A phenylalanine, set on a helix among lysines, a tyrosine and a methionine, marked the site on the target, an archaeal DUF4258 domain-containing protein. The binder was a 73-residue minibinder. All structures and binding outcomes described here were computational predictions, and none came from an assay.

Target sequence: MTFLIKDKKEINRIINEKIKGKKLIFTKYYQFGIMKRGIEHEKVLEIFPKFDKVFEIEKDRLKQGDFGYELFYSLSKNVTFSIATCPKNRKVLIIHAILYKRNLDKRLKRKR

Starting binder: MSLLEIFKELPQKYSDEELDDFDDSLFRLWWRDPEPSKEAVVQIFRKHGFDEFADKLASLKPDDFNSDLEEEQ

A model of the two together, with the target as the first chain:
């Protein structure tokens, strides 16, 4: 079940409790995804800590009781960046990063 | 050869449309199990008809499969 979180206080709580300060593990699937999408890893590293730009989180229940949190960053009026995360106790697994631009493609994909 | 090199070859042989369902299957695997086994990934390749790539993947040594990047915040 996917739960959509738009309340800024709740967004900040999730980031502070689950994501901030933990080691980041960029999975093989993430690496495939940015290669396919032409996204530089360094750009993702630049964007990731800009938590004040996160306007929405999609929360999913994962196998074995974990939760996934996809962070949606507003980079500009027409540019949204998403980073899909799976926080663990001491680390956060990064599953994908996707750039959405209204000017180039008006059919935005939610989960890709 | 590594998993990432296999992933580089697929887009050179198949179009984005031909890979769309495969990519969705990979996402669902990693999203539901962020540390999947090699065998689970191999089964996705076979399900989508990529048996030559699945064979290459199945023959990978653990170090060639386990190539996650670590970064500090």

That phenylalanine, the target's Phe32, met Phe7 from the binder's first helix and Leu26 from its second. The second helix continued onto the target's strands, while the binder's tail ran beside target residues Leu24 and Phe26. Each round mutated the parent, meaning the best design so far, and mutations were carried forward only when they improved on it.

In round 1, W30Y in the second helix was expected to give a weaker binder. Trp30 had rested against the target's Thr27, Lys28 and Tyr29, whereas tyrosine reached only Tyr29. The smaller ring probably could not span this stretch.

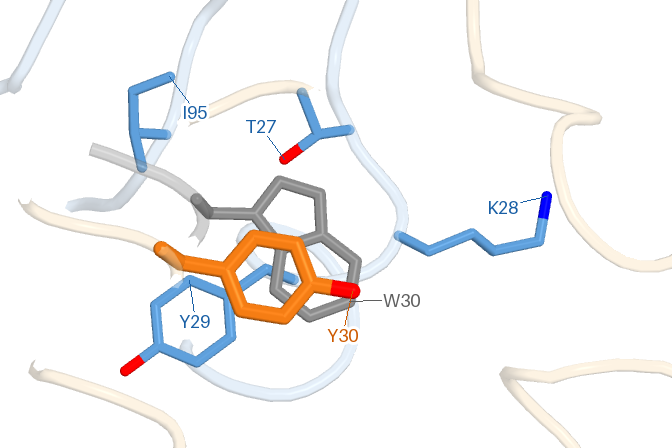
W30Y beside target Thr27, Lys28 and Tyr29, with the old side chain gray, the new one orange and target residues blue. Here and below, any dashes link polar atoms that lie close in one sampled model; the text goes by what most predictions agree on, which may be fewer bonds.

Round 2 combined F7L in the first helix with E71L in the tail, and the result was expected to be a weaker binder. Leu7 still touched the target's Phe32. Leu71 kept a backbone hydrogen bond to target Leu24 but lost glutamate's contacts with Phe26, His41 and Leu45. This round alone could not assign the cost to either mutation.

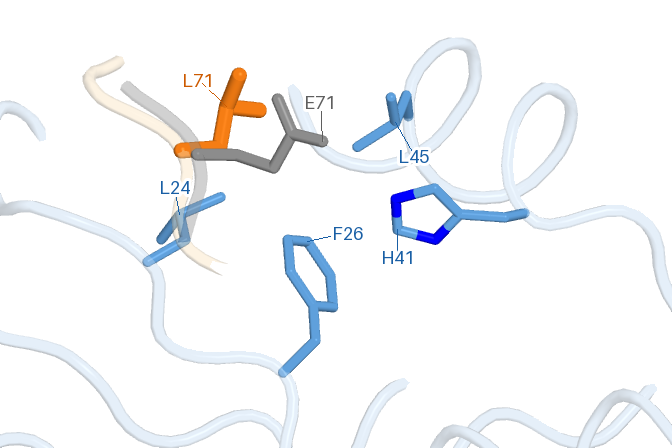
E71L with target Leu24, Phe26, His41 and Leu45.

The tail mutation E72N, in round 3, left predicted binding about the same. Both side chains only grazed the target's Lys23, so removing the charge presumably disturbed little.

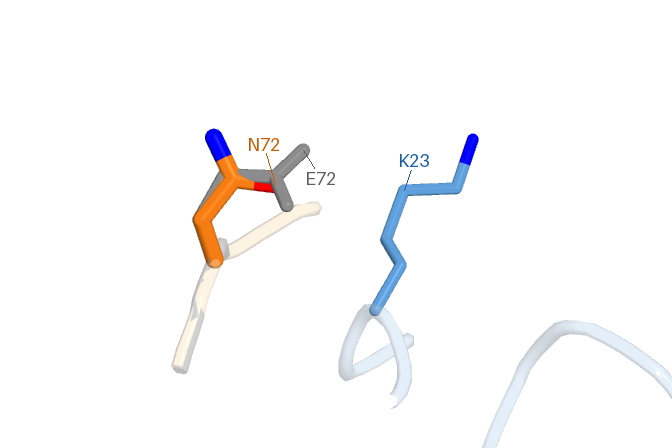
E72N next to target Lys23.

Round 4 introduced L69D, also in the tail, and a weaker binder was expected. The backbone hydrogen bond to the target's Phe26 survived, but leucine's packing against Phe26, Gln31 and His41 disappeared. A short, charged side chain seemed a poor replacement on that patch.

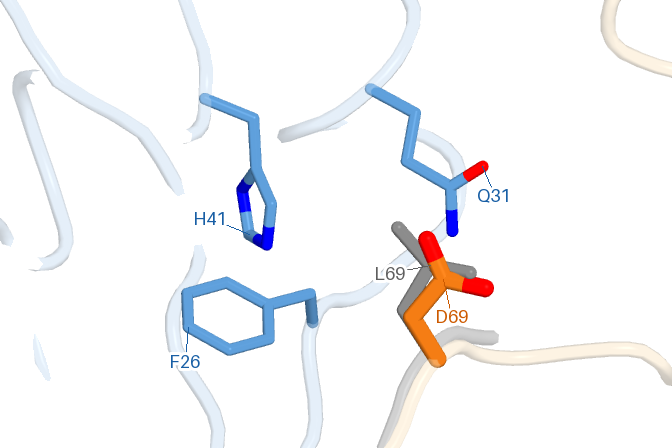
L69D with target Phe26, Gln31 and His41.

With L69S in round 5, the design was again expected to be a weaker binder. Serine kept the same backbone bond and lost the same packing. Because it is neutral, missing nonpolar bulk was a likelier common cause than charge.

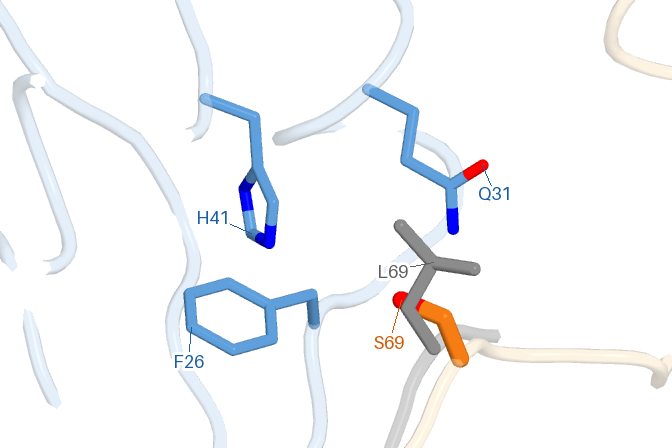
L69S facing target Phe26, Gln31 and His41.

Round 6 placed E35W in the loop after the second helix, and this was expected to be a far weaker binder. Glu35 had formed a salt bridge with the target's Lys91 and leaned on Leu93. The mutant could not be placed reliably on the target, so lost charge and added bulk remained only possible explanations.

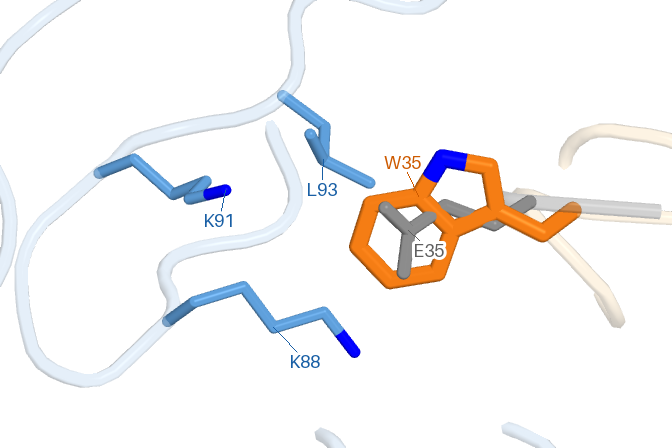
E35W near target Lys88, Lys91 and Leu93.

In round 7, L4Q and F7V together were expected to make a much weaker binder. Leu4 had lain against the target's Gln31, and Phe7 against Phe32. No dependable model of the complex emerged. Both mutations reduced the first helix's nonpolar face, but their effects could not be separated.

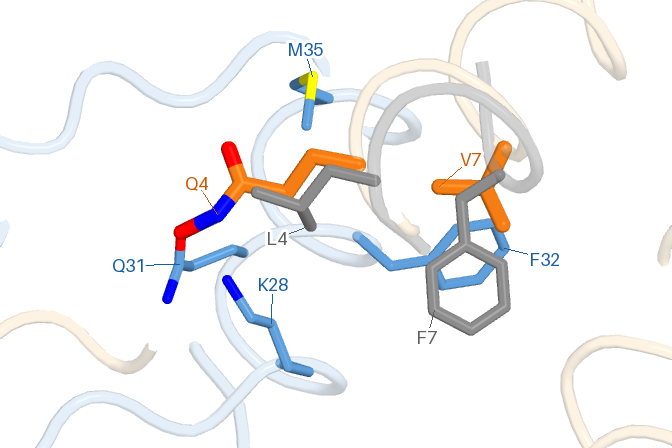
L4Q and F7V with target Lys28, Gln31, Phe32 and Met35.

Round 8 paired F7V with L26A, giving what was expected to be a weaker binder. Val7 still reached the target's Phe32, while Ala26 kept Tyr29 and lost Phe32. The binder's Phe22 and Asp23 gained contact with that ring, but apparently did not make up for the smaller side chains.

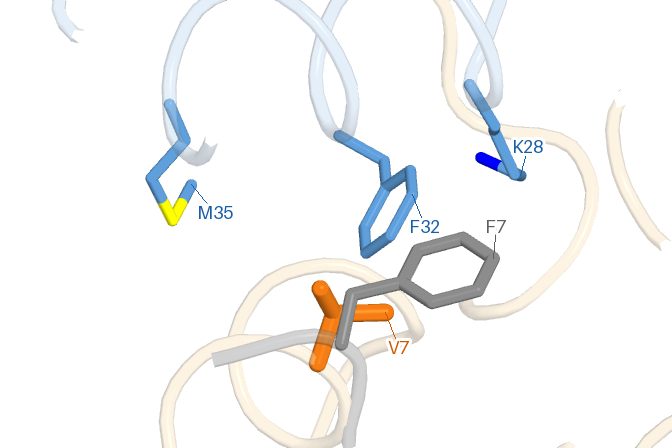
F7V beside target Lys28, Phe32 and Met35.

The loop mutant F65D of round 9 was expected to be a weaker binder. Phe65 had lain against the target's Lys28, which aspartate scarcely reached, and the binder's Trp30 also lost that lysine. Covering lysine's hydrocarbon stem seemed more useful here than offering an opposite charge.

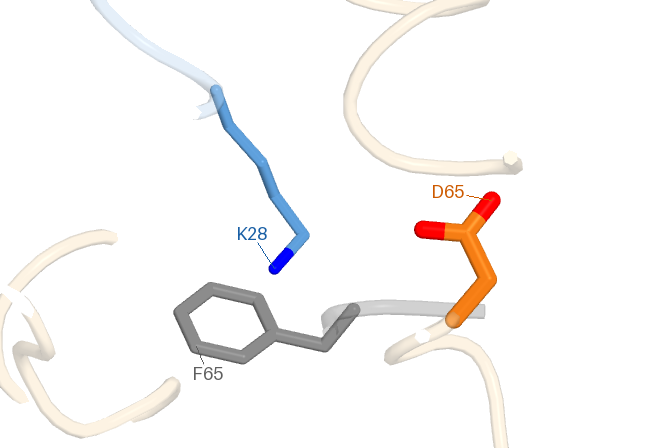
F65D and target Lys28.

Round 10 tested F7Q, and a far weaker binder was expected. Phe7 had met the target's Phe32, but the mutant had no trustworthy bound arrangement. A polar amide was plausibly a poor partner for that aromatic ring.

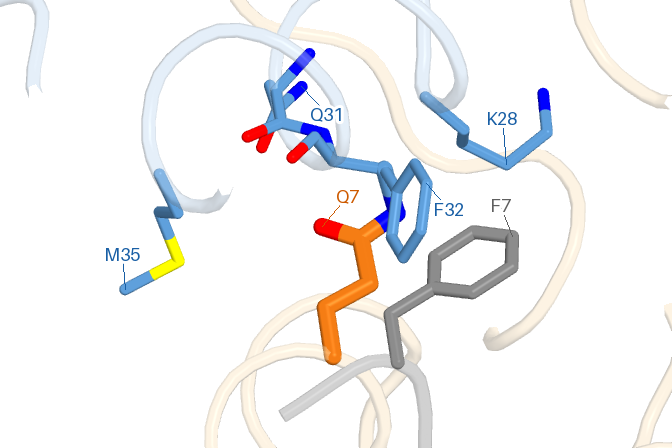
F7Q with target Lys28, Gln31, Phe32 and Met35.

In round 11, the tail mutations E70K and Q73V were expected to leave binding essentially unchanged. Lys70 kept contact with the target's Ile25 but lost the salt bridge to Lys23. Val73 touched only target Leu24, giving up hydrogen bonds to the backbone of Ile19, Gly21 and Lys22. Either those polar contacts were worth little, or new contacts from the first helix offset their loss.

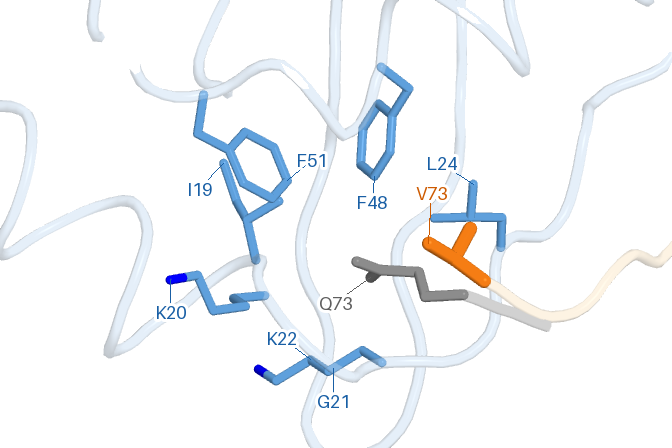
Q73V among target Ile19, Gly21, Lys22, Leu24 and Phe48.

E35I followed in round 12 and was expected to yield a weaker binder. Isoleucine preserved the contact with the target's Leu93 but could not form the salt bridge to Lys91. With no other contact changing, the charge pair was the likely loss, consistent with E35W.

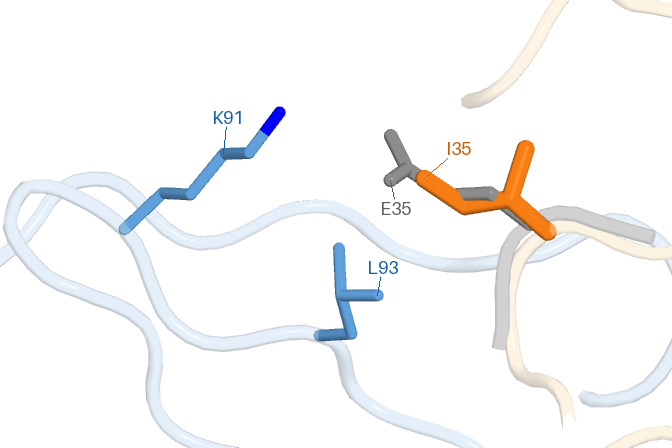
E35I beside target Lys91 and Leu93.

Round 13 made E71L alone, which was expected to be a stronger binder and became the parent. Leu71 gave up hydrogen bonds to the target's Leu24 and His41 and settled against Phe26, Tyr30, Gln31 and His41, a ring-rich patch that plausibly suited leucine. Elsewhere, the binder's Phe7 gained target Lys28, and its Asp20 formed a salt bridge with target Lys36. This cast suspicion on F7L in round 2, although Leu71 had sat differently there.

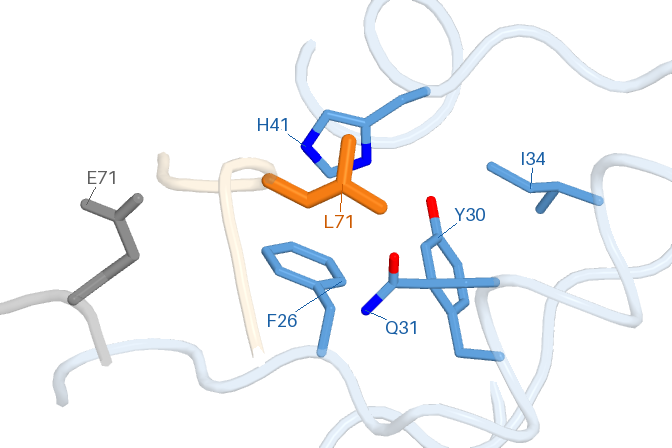
E71L with target Phe26, Tyr30, Gln31 and His41, the old binder overlaid on the new pose.

In round 14, L3E in the first helix was expected to produce a far weaker binder. Leu3 had rested on the target's Lys28, and the mutant could not be positioned with confidence. As with F65D, an acid apparently could not replace nonpolar contact at this lysine.

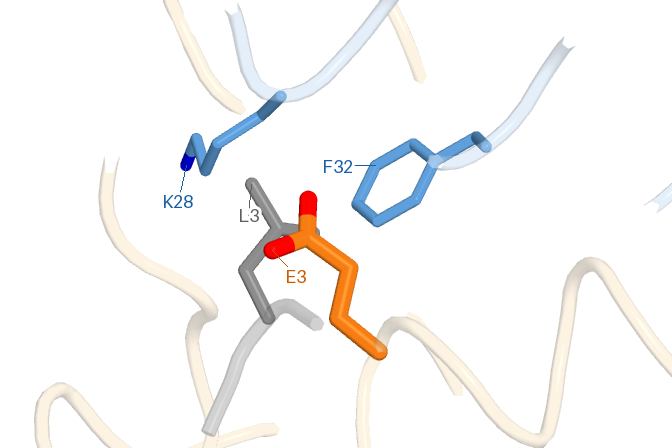
L3E near target Lys28 and Phe32.

Round 15 brought D16N to the second helix; the design was expected to be a stronger binder, and the mutation was kept alongside E71L. Asp16 had only brushed the target's Lys36, whereas Asn16 lay against it and hydrogen-bonded to its backbone. An amide can donate a hydrogen bond to a carbonyl and a carboxylate cannot, which probably explained the gain.

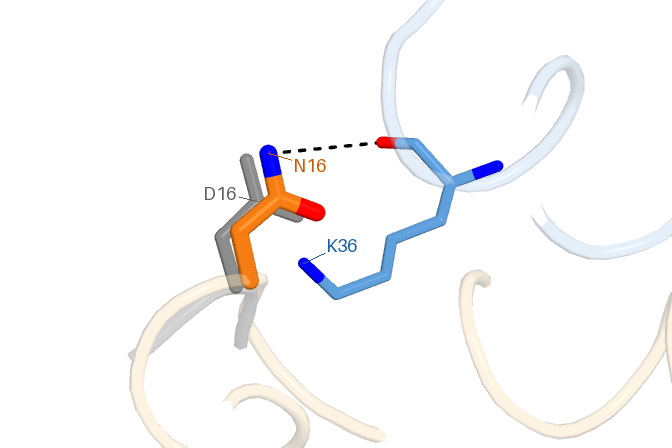
D16N and target Lys36.

Round 16 combined P11L in the first helix with L69D, and the double mutant, expected to be a stronger binder, became the parent. Leu11 retained proline's contacts with the target's Phe32 and Lys36 and added Met35; removing proline may also have steadied the helix. Asp69 left target Phe26 and Gln31 for a salt bridge with Lys28, while the binder's Asp68 lost its own bridge to that lysine. Asp69 had formed no such pair in round 4, so context may have mattered, but neither mutation could be credited alone.

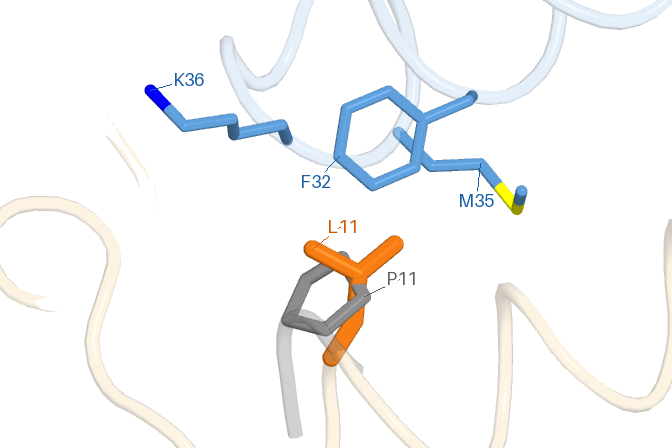
P11L with target Phe32, Met35 and Lys36.

In round 17, F7V by itself was expected to give a weaker binder. Valine stayed on the target's Phe32 but lost Lys28, as did the binder's Leu4. The phenylalanine ring apparently bridged a distance that valine could not.

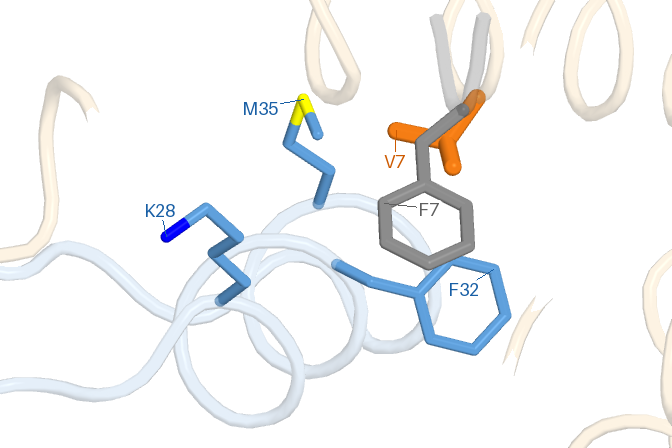
F7V facing target Lys28, Phe32 and Met35.

Round 18 tried F7A, likewise expected to be a weaker binder. Alanine also kept the target's Phe32 and lost Lys28, again suggesting that a small nonpolar group offered too little surface.

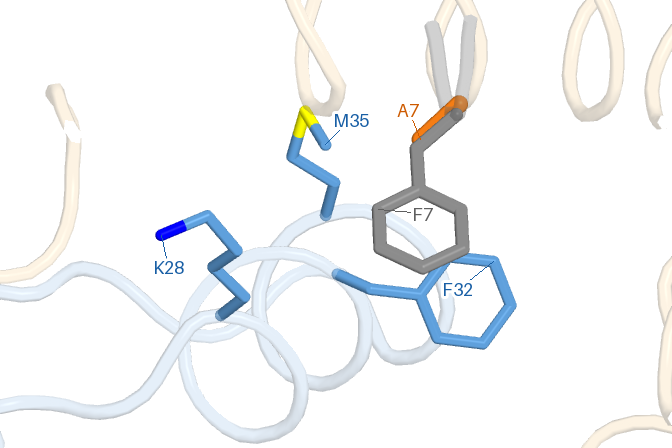
F7A with target Lys28, Phe32 and Met35.

The best design was that of round 16, carrying P11L, D16N, L69D and E71L. It was expected to be a far stronger binder than the starting design, and its interface was modelled with confidence.

Final binder: MSLLEIFKELLQKYSNEELDDFDDSLFRLWWRDPEPSKEAVVQIFRKHGFDEFADKLASLKPDDFNSDDELEQ

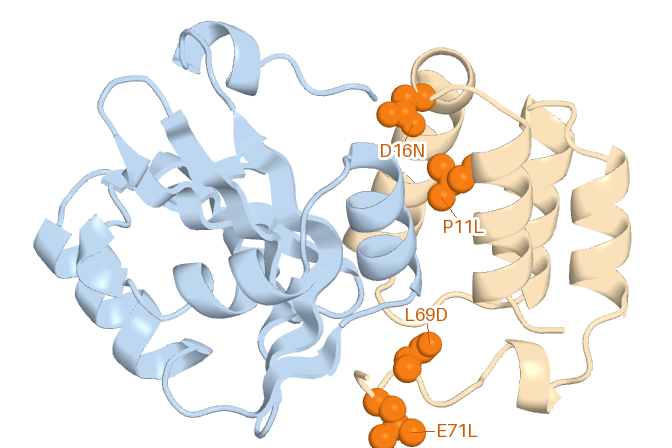
The final complex, with the target pale blue, the binder pale orange and the mutated side chains as orange spheres.

The predictions favored a nonpolar face against the target's Lys28, Phe32 and Met35. Leucine at binder position 3 and phenylalanine at 7 were the best supported parts of it, with Leu4, Leu11 and Leu26 alongside. They also favored a broad tryptophan ring at 30 beside target Thr27 and Tyr29, and a hydrogen-bond donor at 16 for the backbone of target Lys36. Glutamate was preferred at binder position 35, phenylalanine at 65 and leucine at 71, although none appeared among the final contacts.

The binder's Asp20 and Asp23 paired with target Lys36, and its Phe27 and Trp31 covered the strands around target Ile95, but these positions were never varied. Binder positions 70, 72 and 73 tolerated the changes tried. The predictions disfavored smaller or polar residues at 7, a smaller ring at 30, nonpolar replacements at 35, and acids at 3 or 65, despite the nearby lysine. A short polar residue at 69 was accepted only in the later parent, together with Leu11.